# Design review: a nanobody against a DUF86 domain-containing protein

## The starting design and how it sits

The starting design is a 124-residue nanobody (VHH) that sits against a mostly helical face of a DUF86 domain-containing protein from Alphaproteobacteria. Every complex described here is a model, and every binding outcome is a prediction rather than a measurement.

Target sequence: MGRTVLLRLSDIMDAISGIEAVIGQASFKSYTDNWGMQRAVERGLEIISEASRHIPDDLKELAPDIPWRQIAAIGNLLRHEYQRTDVRATWNIVGEHLPPLAAAIRLLTAEAERQERE

Starting nanobody sequence: QLQLVESGGGLVQAGGSLRLSCTASGRTYVMGWFRQGPGKEREFVASIYWRVGSTYYADSVKGRFTISRDNAKNTLYLQMNSLKSEDTAVYYCAKINAWLISESYPLDDEDIVWGKGTRVTVSS

This is the structural model for those sequences.
């Protein structure tokens, strides 16, 4: 449980950091005009979604304000023919939700590390 | 623990204005207003992403309603202008635990915290 879970948590943190680096100081306007940046953000969110599916529910309970069920499904919404991905949606996720997710992942990582030592 | 307290409802003549308020406790990420008219299902009115400030509106209220928030007071507002009789409803404040609000991914009851509602009546 522990080593594989720690790798998944690390994958999430790496994806968050990568998204933040790609966006840098971009405005919404420049994000809207940058096709490559948008695709990189979408891919980073897909990585987060996939990794989150491997986090045990008892760890997720430490961060109940994180909508783990929808995060696990976000990859489907971003990939499907329904074309649910618009530029505002991914921009809002990055600005609103990635900071709380990063804090949650740090908390879960600390607990998973504690469980490994027991 | 997650309490939402609405206020500001009342009786108003068509063409008039009202401002609804909703005070939340705890952390807020996405909040919105929904309404339920007589004999109708509850419907989306407006939403706001708390930190980034992005707003969304139902087509029926665009240009007439404005959602906003006051971070210091942890309070959500709905400014309703040019009110019509069809706006008559109970208005509910909602705290939404979701990254994306989509018709393709319906939210479960546990994803939304509802307020008690405040009644708005628009008379002709």
């Amino acid at each position: 449980m522990g080593r594989t879970v720690l790798l998944r948590l690390s994958d999430i943190m790496d994806a968050i950091s990568g998204i933040e680096a790609v966006i840098g100081q971009a405005s919404f306007k420049s994000y809207t005009d940058n096709w490559g940046m948008q695709r990189a953000v979408e891919r980073g969110l897909e990585i987060i979604s996939e990794a989150s599916r491997h986090i045990p529910d008892d760890l997720k309970e430490l961060a109940p304000d994180i909508p783990w069920r929808q995060i696990a499904a976000i990859g489907n919404l971003l990939r499907h023919e329904y074309q649910r991905t618009d530029v505002r949606a991914t921009w809002n996720i990055v600005g609103e939700h990635l900071p709380p997710l990063a804090a949650a992942i740090r908390l879960l990582t600390a607990e998973a590390e504690r469980q490994e030592r027991e | 623990q997650l309490q939402l307290v609405e206020s500001g409802g009342g009786l108003v003549q068509a063409g008039g204005s009202l401002r609804l308020s909703c005070t939340a406790s705890g952390r807020t990420y996405v909040m919105g207003w929904f309404r339920q008219g007589p004999g109708k299902e509850r419907e989306f009115v407006a939403s706001i992403y708390w930190r980034v400030g992005s707003t969304y509106y139902a087509d029926s209220v665009k240009g007439r309603f404005t959602i906003s928030r006051d971070n210091a007071k942890n309070t959500l507002y709905l400014q309703m202008n040019s009110l019509k009789s069809e706006d008559t409803a109970v208005y509910y404040c909602a705290k939404i635990n979701a990254w994306l609000i989509s018709e393709s991914y319906p939210l479960d009851d546990e994803d939304i915290v509802w307020g008690k509602g405040t009644r708005v009546t628009v008379s002709s």

Numbering runs sequentially along each chain and follows no antibody scheme. In the binder's CDR2 region, Tyr49 to Tyr56 meet target Arg88, Asn92, Gly95 and Glu96 through packing and hydrogen bonds. In CDR3, Trp99 lies among largely nonpolar target side chains, Leu100 and Tyr105 touch target Gln70 and Leu77, and Asp108 pairs with target Arg69. From CDR1, Tyr29 rests on target Pro100.

Each mutant carries one edit and is compared with the incumbent, the best design so far, which at first is the starting design.

## The CDR2 tip

The first mutant has glycine in place of Val52, a binder residue that packs against target Asn92, Gly95 and Glu96 and makes a backbone hydrogen bond to Glu96. Computed binding goes down, so valine stays. Gly52 holds no lasting contact with the target, which suggests that valine's nonpolar side chain helps seat this loop on the helix.

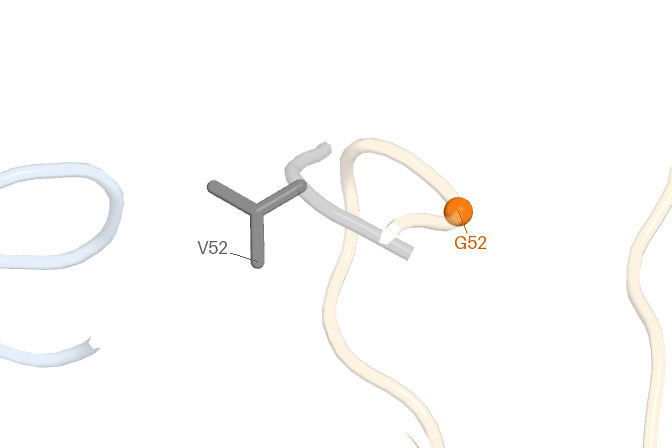
Glycine in place of Val52, with the old binder laid onto the new pose; close-ups show the old side chain gray, the new orange and target residues blue, though none is near enough to draw here. In every panel, a dashed line is a polar contact in that particular model; the text goes by what most predictions agree on, which may be fewer bonds.

## CDR3 and the helices beneath it

Arginine in place of Ser104 alters a binder residue that only grazes target Leu77. This mutant is expected to be a weaker binder and is set aside. Arg104 forms a salt bridge with target Glu81 but also comes close to the positive charge of target Arg84, while binder Trp99 loses contact with target Leu98. Repulsion and added bulk may outweigh the new pairing.

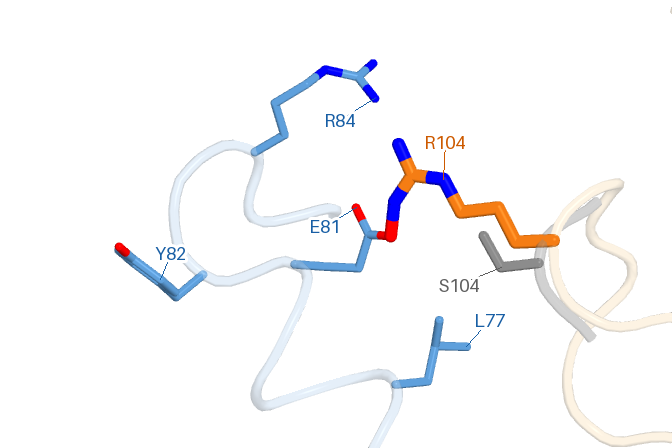
Arginine in place of Ser104, with target Leu77, Glu81, Tyr82 and Arg84.

The next mutant has alanine in place of Trp99. The binder's tryptophan touches target Pro67, Ile71, Ile74, Ile93, His97, Leu98 and Leu101, with a backbone hydrogen bond to Gln70. Computed binding drops sharply, and the incumbent stands. Ala99 reaches only target Gln70 and His97, and neighboring binder Leu100 loses its backbone bond to Gln70. New CDR1 contacts with target Asp65 and Pro100 do not compensate, probably because a methyl group leaves the indole's hydrophobic pocket mostly empty.

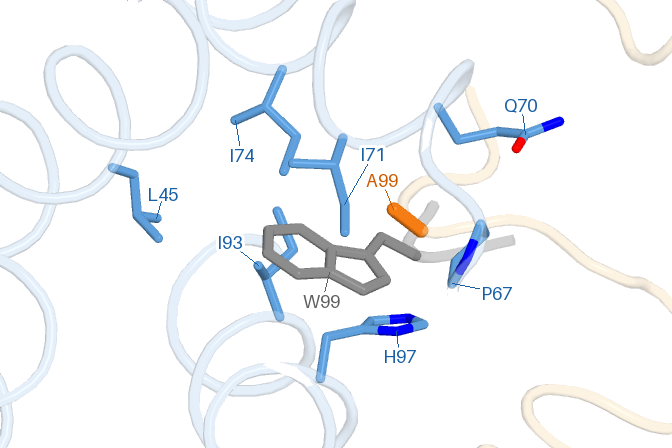
Alanine in place of Trp99, with target Leu45, Pro67, Gln70, Ile71, Ile74, Ile93 and His97.

Methionine in place of Ser104 returns to the binder position that brushes target Leu77. The edit is computed to be unfavorable and is dropped. Met104 packs against target Leu77 and Glu81, and binder Arg51 gains contact with target Pro99, so the contacts alone do not explain the result. Taken with the arginine mutant, it suggests that long side chains suit this position poorly.

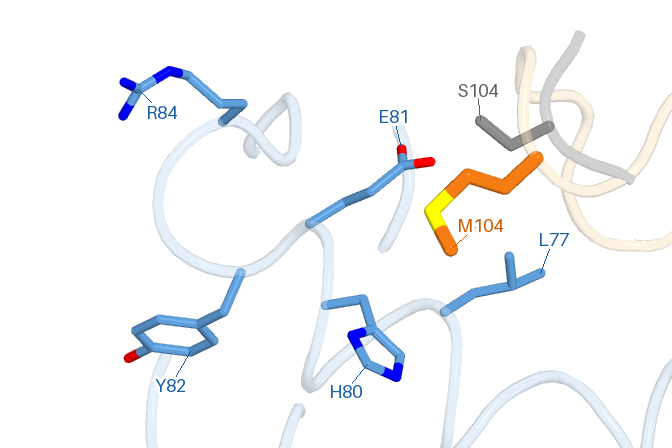
Methionine in place of Ser104, with target Leu77, His80, Glu81, Tyr82 and Arg84.

Binder Leu100 lies against target Leu77 and Ala89 and makes a backbone hydrogen bond to Gln70. With valine in place of Leu100, computed binding is about the same, and the incumbent keeps leucine. Val100 retains the backbone bond and now touches target Tyr82, while binder Ser104 gains a hydrogen bond to target Glu81. The new contacts seem to offset those lost.

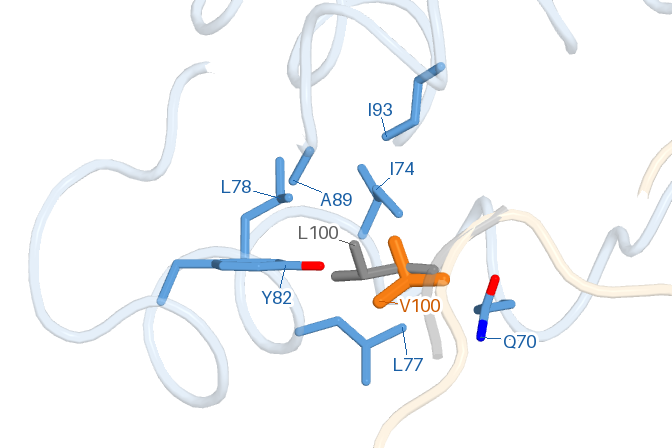
Valine in place of Leu100, with target Gln70, Ile74, Leu77, Leu78, Tyr82, Ala89 and Ile93.

Proline in place of Leu100 changes the same binder residue, the partner of target Gln70, Leu77 and Ala89. It is expected to reduce affinity and is not kept. The proline only skims target Ala89 and Ile93. Binder positions 99 and 100 both lose their backbone bonds to Gln70, although binder Asn97 gains one. Proline has no amide hydrogen and restricts backbone angles, which probably disturbs the loop's fit.

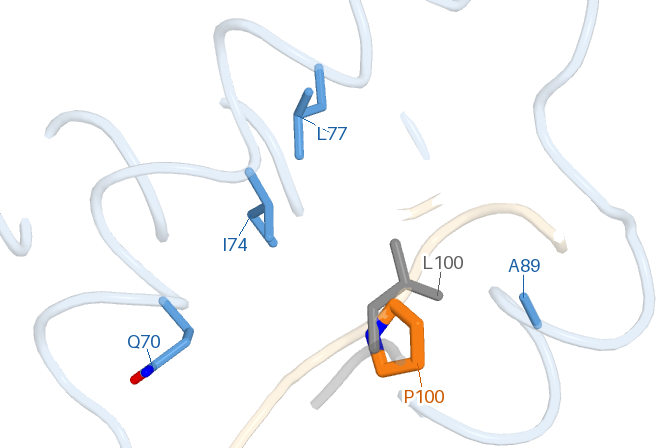
Proline in place of Leu100, with target Gln70, Ile74, Leu77 and Ala89.

Further along the binder loop comes threonine in place of Tyr105. The tyrosine lies on target Gln70 and Leu77 and hydrogen-bonds to the backbone of Arg69. Computed binding falls, so tyrosine remains. Thr105 makes no persistent contact and is presumably too short to span the gap that the aromatic ring crosses.

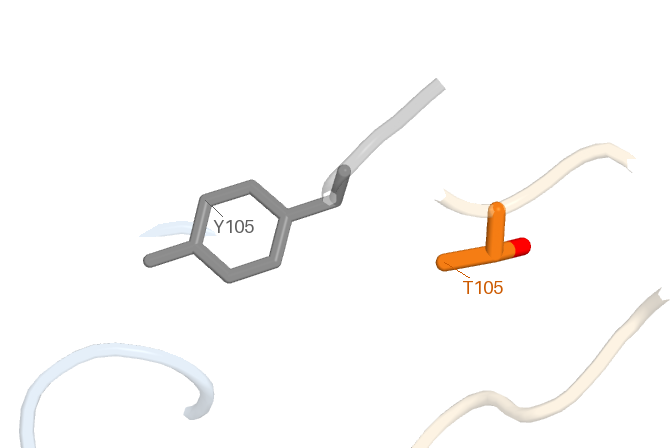
Threonine in place of Tyr105, with the old binder laid onto the new pose and no target residue near enough to draw.

Threonine in place of Ala98 changes a binder residue in light contact with target Pro67, Gln70 and His97. A weaker binder is expected, and the incumbent is unchanged. Thr98 and binder Asp111 both gain hydrogen bonds to Gln70, but binder Leu100 loses its backbone bond to it. The larger side chain may force a less favorable arrangement around that glutamine.

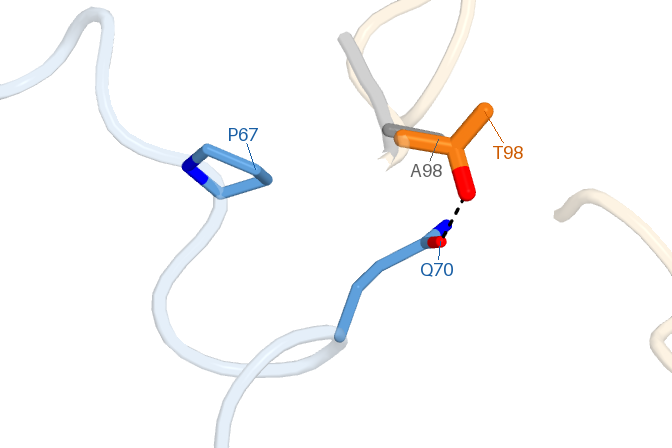
Threonine in place of Ala98, with target Pro67 and Gln70.

Next is isoleucine in place of Leu100, the binder residue that touches target Leu77 and Ala89 and bonds to Gln70. Expected affinity hardly moves, and leucine stays. Ile100 preserves the backbone bond and shifts its packing to target Ile74 and Ile93, while binder Tyr105 gains a hydrogen bond to the Gln70 backbone. As with valine, this patch appears to accept different branched nonpolar shapes.

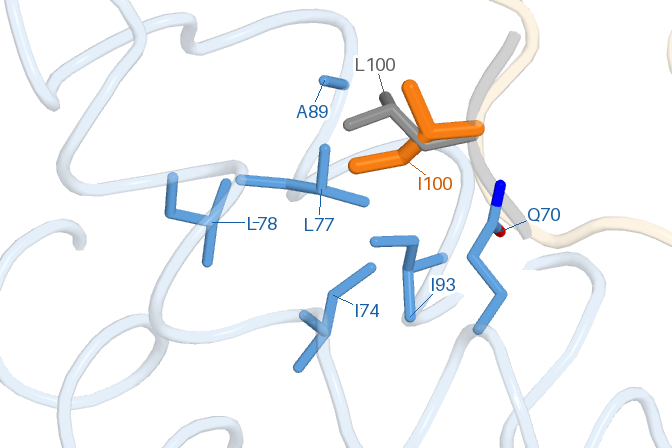
Isoleucine in place of Leu100, with target Gln70, Ile74, Leu77, Leu78, Ala89 and Ile93.

## The helix face around target Gly95

Threonine in place of Val52 swaps a methyl for a hydroxyl where the binder covers target Asn92, Gly95 and Glu96. The edit is computed to be strongly unfavorable and is discarded. Thr52 keeps the packing and backbone bond with Glu96 but loses Asn92 and Gly95. Since the shapes are similar, polarity is the likely cause: a hydroxyl is costly to shield from water without a partner, which could explain why threonine fares worse than glycine.

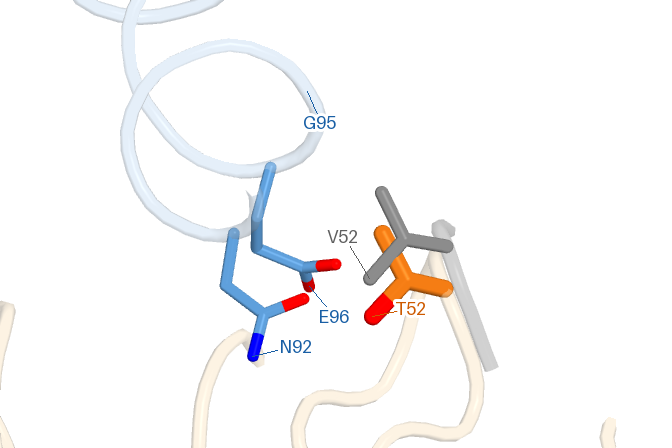
Threonine in place of Val52, with target Asn92, Gly95 and Glu96.

## CDR3 around target Arg69 and Gln70

Glycine in place of Leu100 removes the binder side chain that meets target Leu77 and Ala89. Computed binding goes down, and the incumbent holds. Gly100 makes only faint contact with target Gln70 and loses the backbone bond, though binder Asp111 gains a hydrogen bond there. Binder Trp99 also loses contact with target Ile74. A branched side chain probably both packs and steadies the loop, as valine and isoleucine keep the bond that glycine and proline lose.

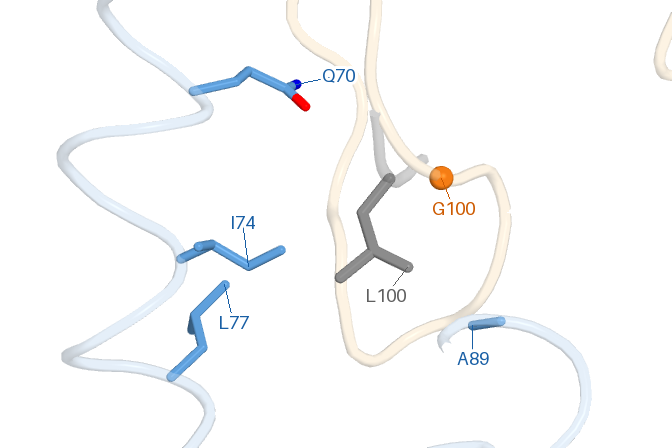
Glycine in place of Leu100, with target Gln70, Ile74, Leu77 and Ala89.

Glutamine in place of Asp108 neutralizes the binder residue that forms a salt bridge with target Arg69. The edit is expected to enhance affinity, and this mutant becomes the incumbent. Gln108 has no stable target contact, while binder Tyr105 gains a hydrogen bond to the backbone of target Gln70. That bond also appears in the Ile100 mutant without a predicted gain, so the contacts do not fully explain the outcome. The salt bridge may contribute little, as is common near solvent.

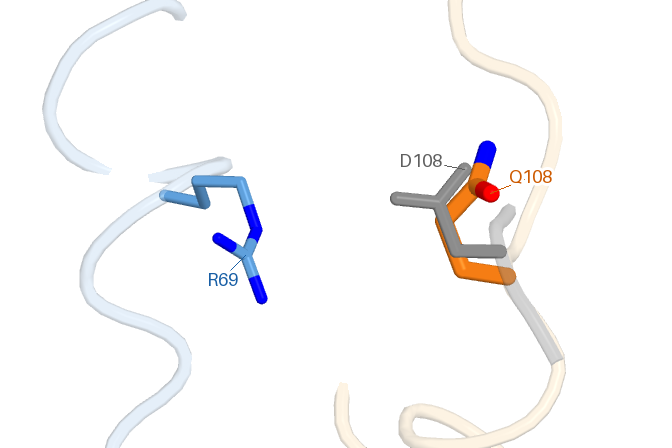
Glutamine in place of Asp108, with target Arg69.

With Gln108 carried forward, the next edit is glutamine in place of Ala98, the binder residue that lightly touches target Pro67, Gln70 and His97. Computed binding declines, so alanine stays. Gln98 packs against Gln70 and binder Asn97 bonds to the backbone of target Asp65, but binder Tyr105 loses its bond to the Gln70 backbone. As with threonine, extra bulk seems to unsettle a neighbor's hold on Gln70.

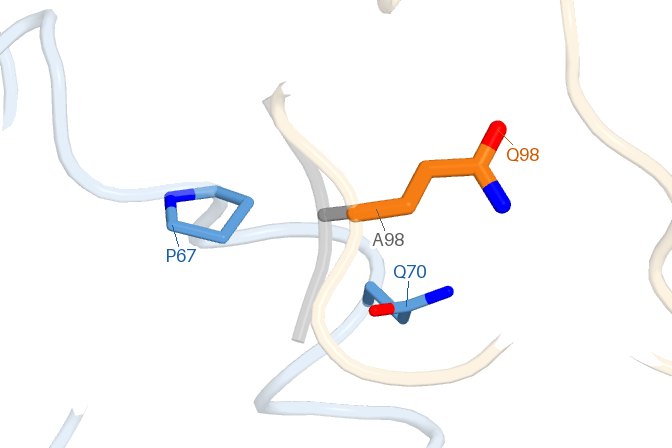
Glutamine in place of Ala98, with target Pro67 and Gln70.

## The target surface from Arg88 to Pro100

In the incumbent, binder Tyr56 hydrogen-bonds to target Asn92. Methionine in place of Tyr56 is expected to reduce affinity and is not adopted. Met56 finds no steady partner, although binder Arg51 gains a hydrogen bond to the backbone of target Gly95. A flexible thioether probably cannot stand in for a rigid ring bearing a hydroxyl.

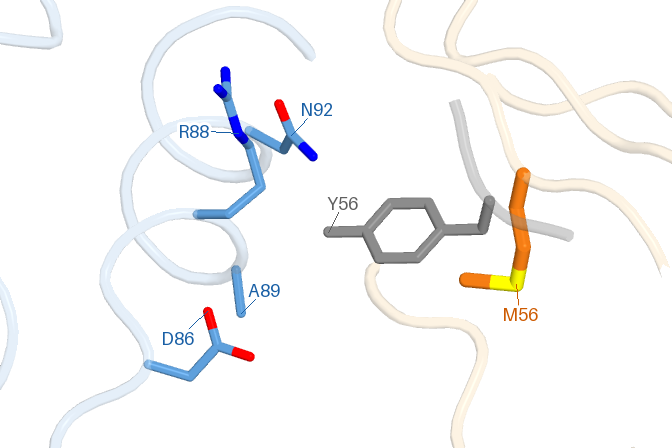
Methionine in place of Tyr56, with target Asp86, Arg88, Ala89 and Asn92.

In CDR1, histidine in place of Tyr29 changes the binder ring that rests on target Pro100. Computed binding goes up, making this mutant the incumbent. His29 keeps the Pro100 contact and adds packing and a hydrogen bond with target Glu96. The smaller ring likely places a donor within reach of the carboxylate while still covering the proline.

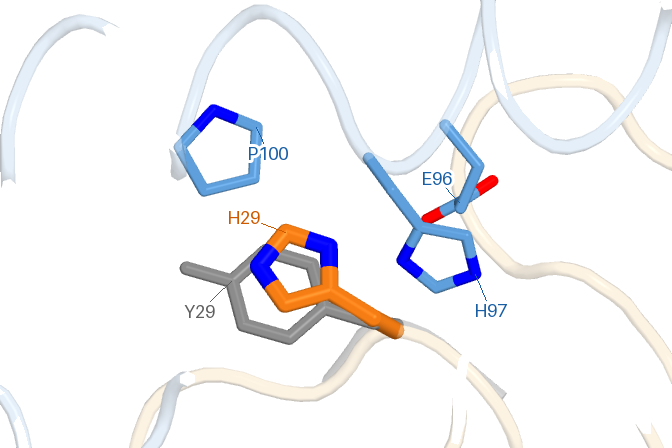
Histidine in place of Tyr29, with target Glu96, His97 and Pro100.

## The whole interface

The best design overall has histidine in place of Tyr29 and glutamine in place of Asp108. It is expected to be a much stronger binder than the starting design, and its interface is predicted with confidence.

Final nanobody sequence: QLQLVESGGGLVQAGGSLRLSCTASGRTHVMGWFRQGPGKEREFVASIYWRVGSTYYADSVKGRFTISRDNAKNTLYLQMNSLKSEDTAVYYCAKINAWLISESYPLQDEDIVWGKGTRVTVSS

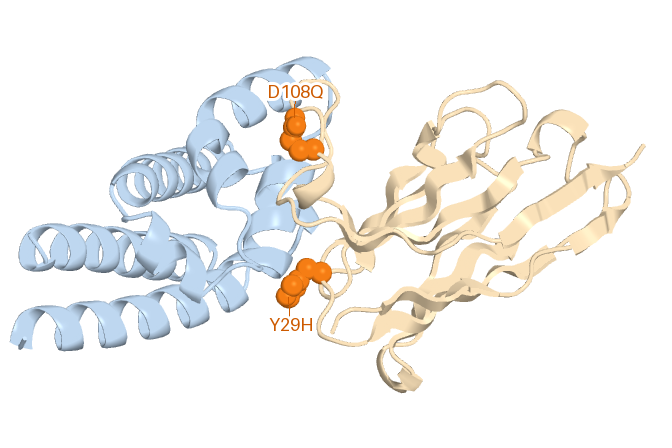
The final complex, with the target pale blue, the binder pale orange, and the changed side chains, His29 and Gln108, as orange spheres.

In this model, target Arg69 forms a salt bridge with binder Asp111 and also contacts binder Tyr105, so it has partners even without Asp108.

The predictions favor a binder anchored by Trp99 in the hydrophobic pocket around target Ile71, Ile74 and Ile93, with nonpolar Val52 against target Asn92, Gly95 and Glu96. Binder position 100 suits leucine, isoleucine or valine, each preserving the backbone bond to target Gln70. Tyrosines at binder positions 56 and 105 supply reach and hydrogen bonds, histidine at 29 engages target Glu96, and neutral glutamine is preferred to aspartate at 108. On the binder, the predictions argue against alanine at 99, glycine or threonine at 52, glycine or proline at 100, and enlarging Ala98 or Ser104, even when the larger residue makes new contacts.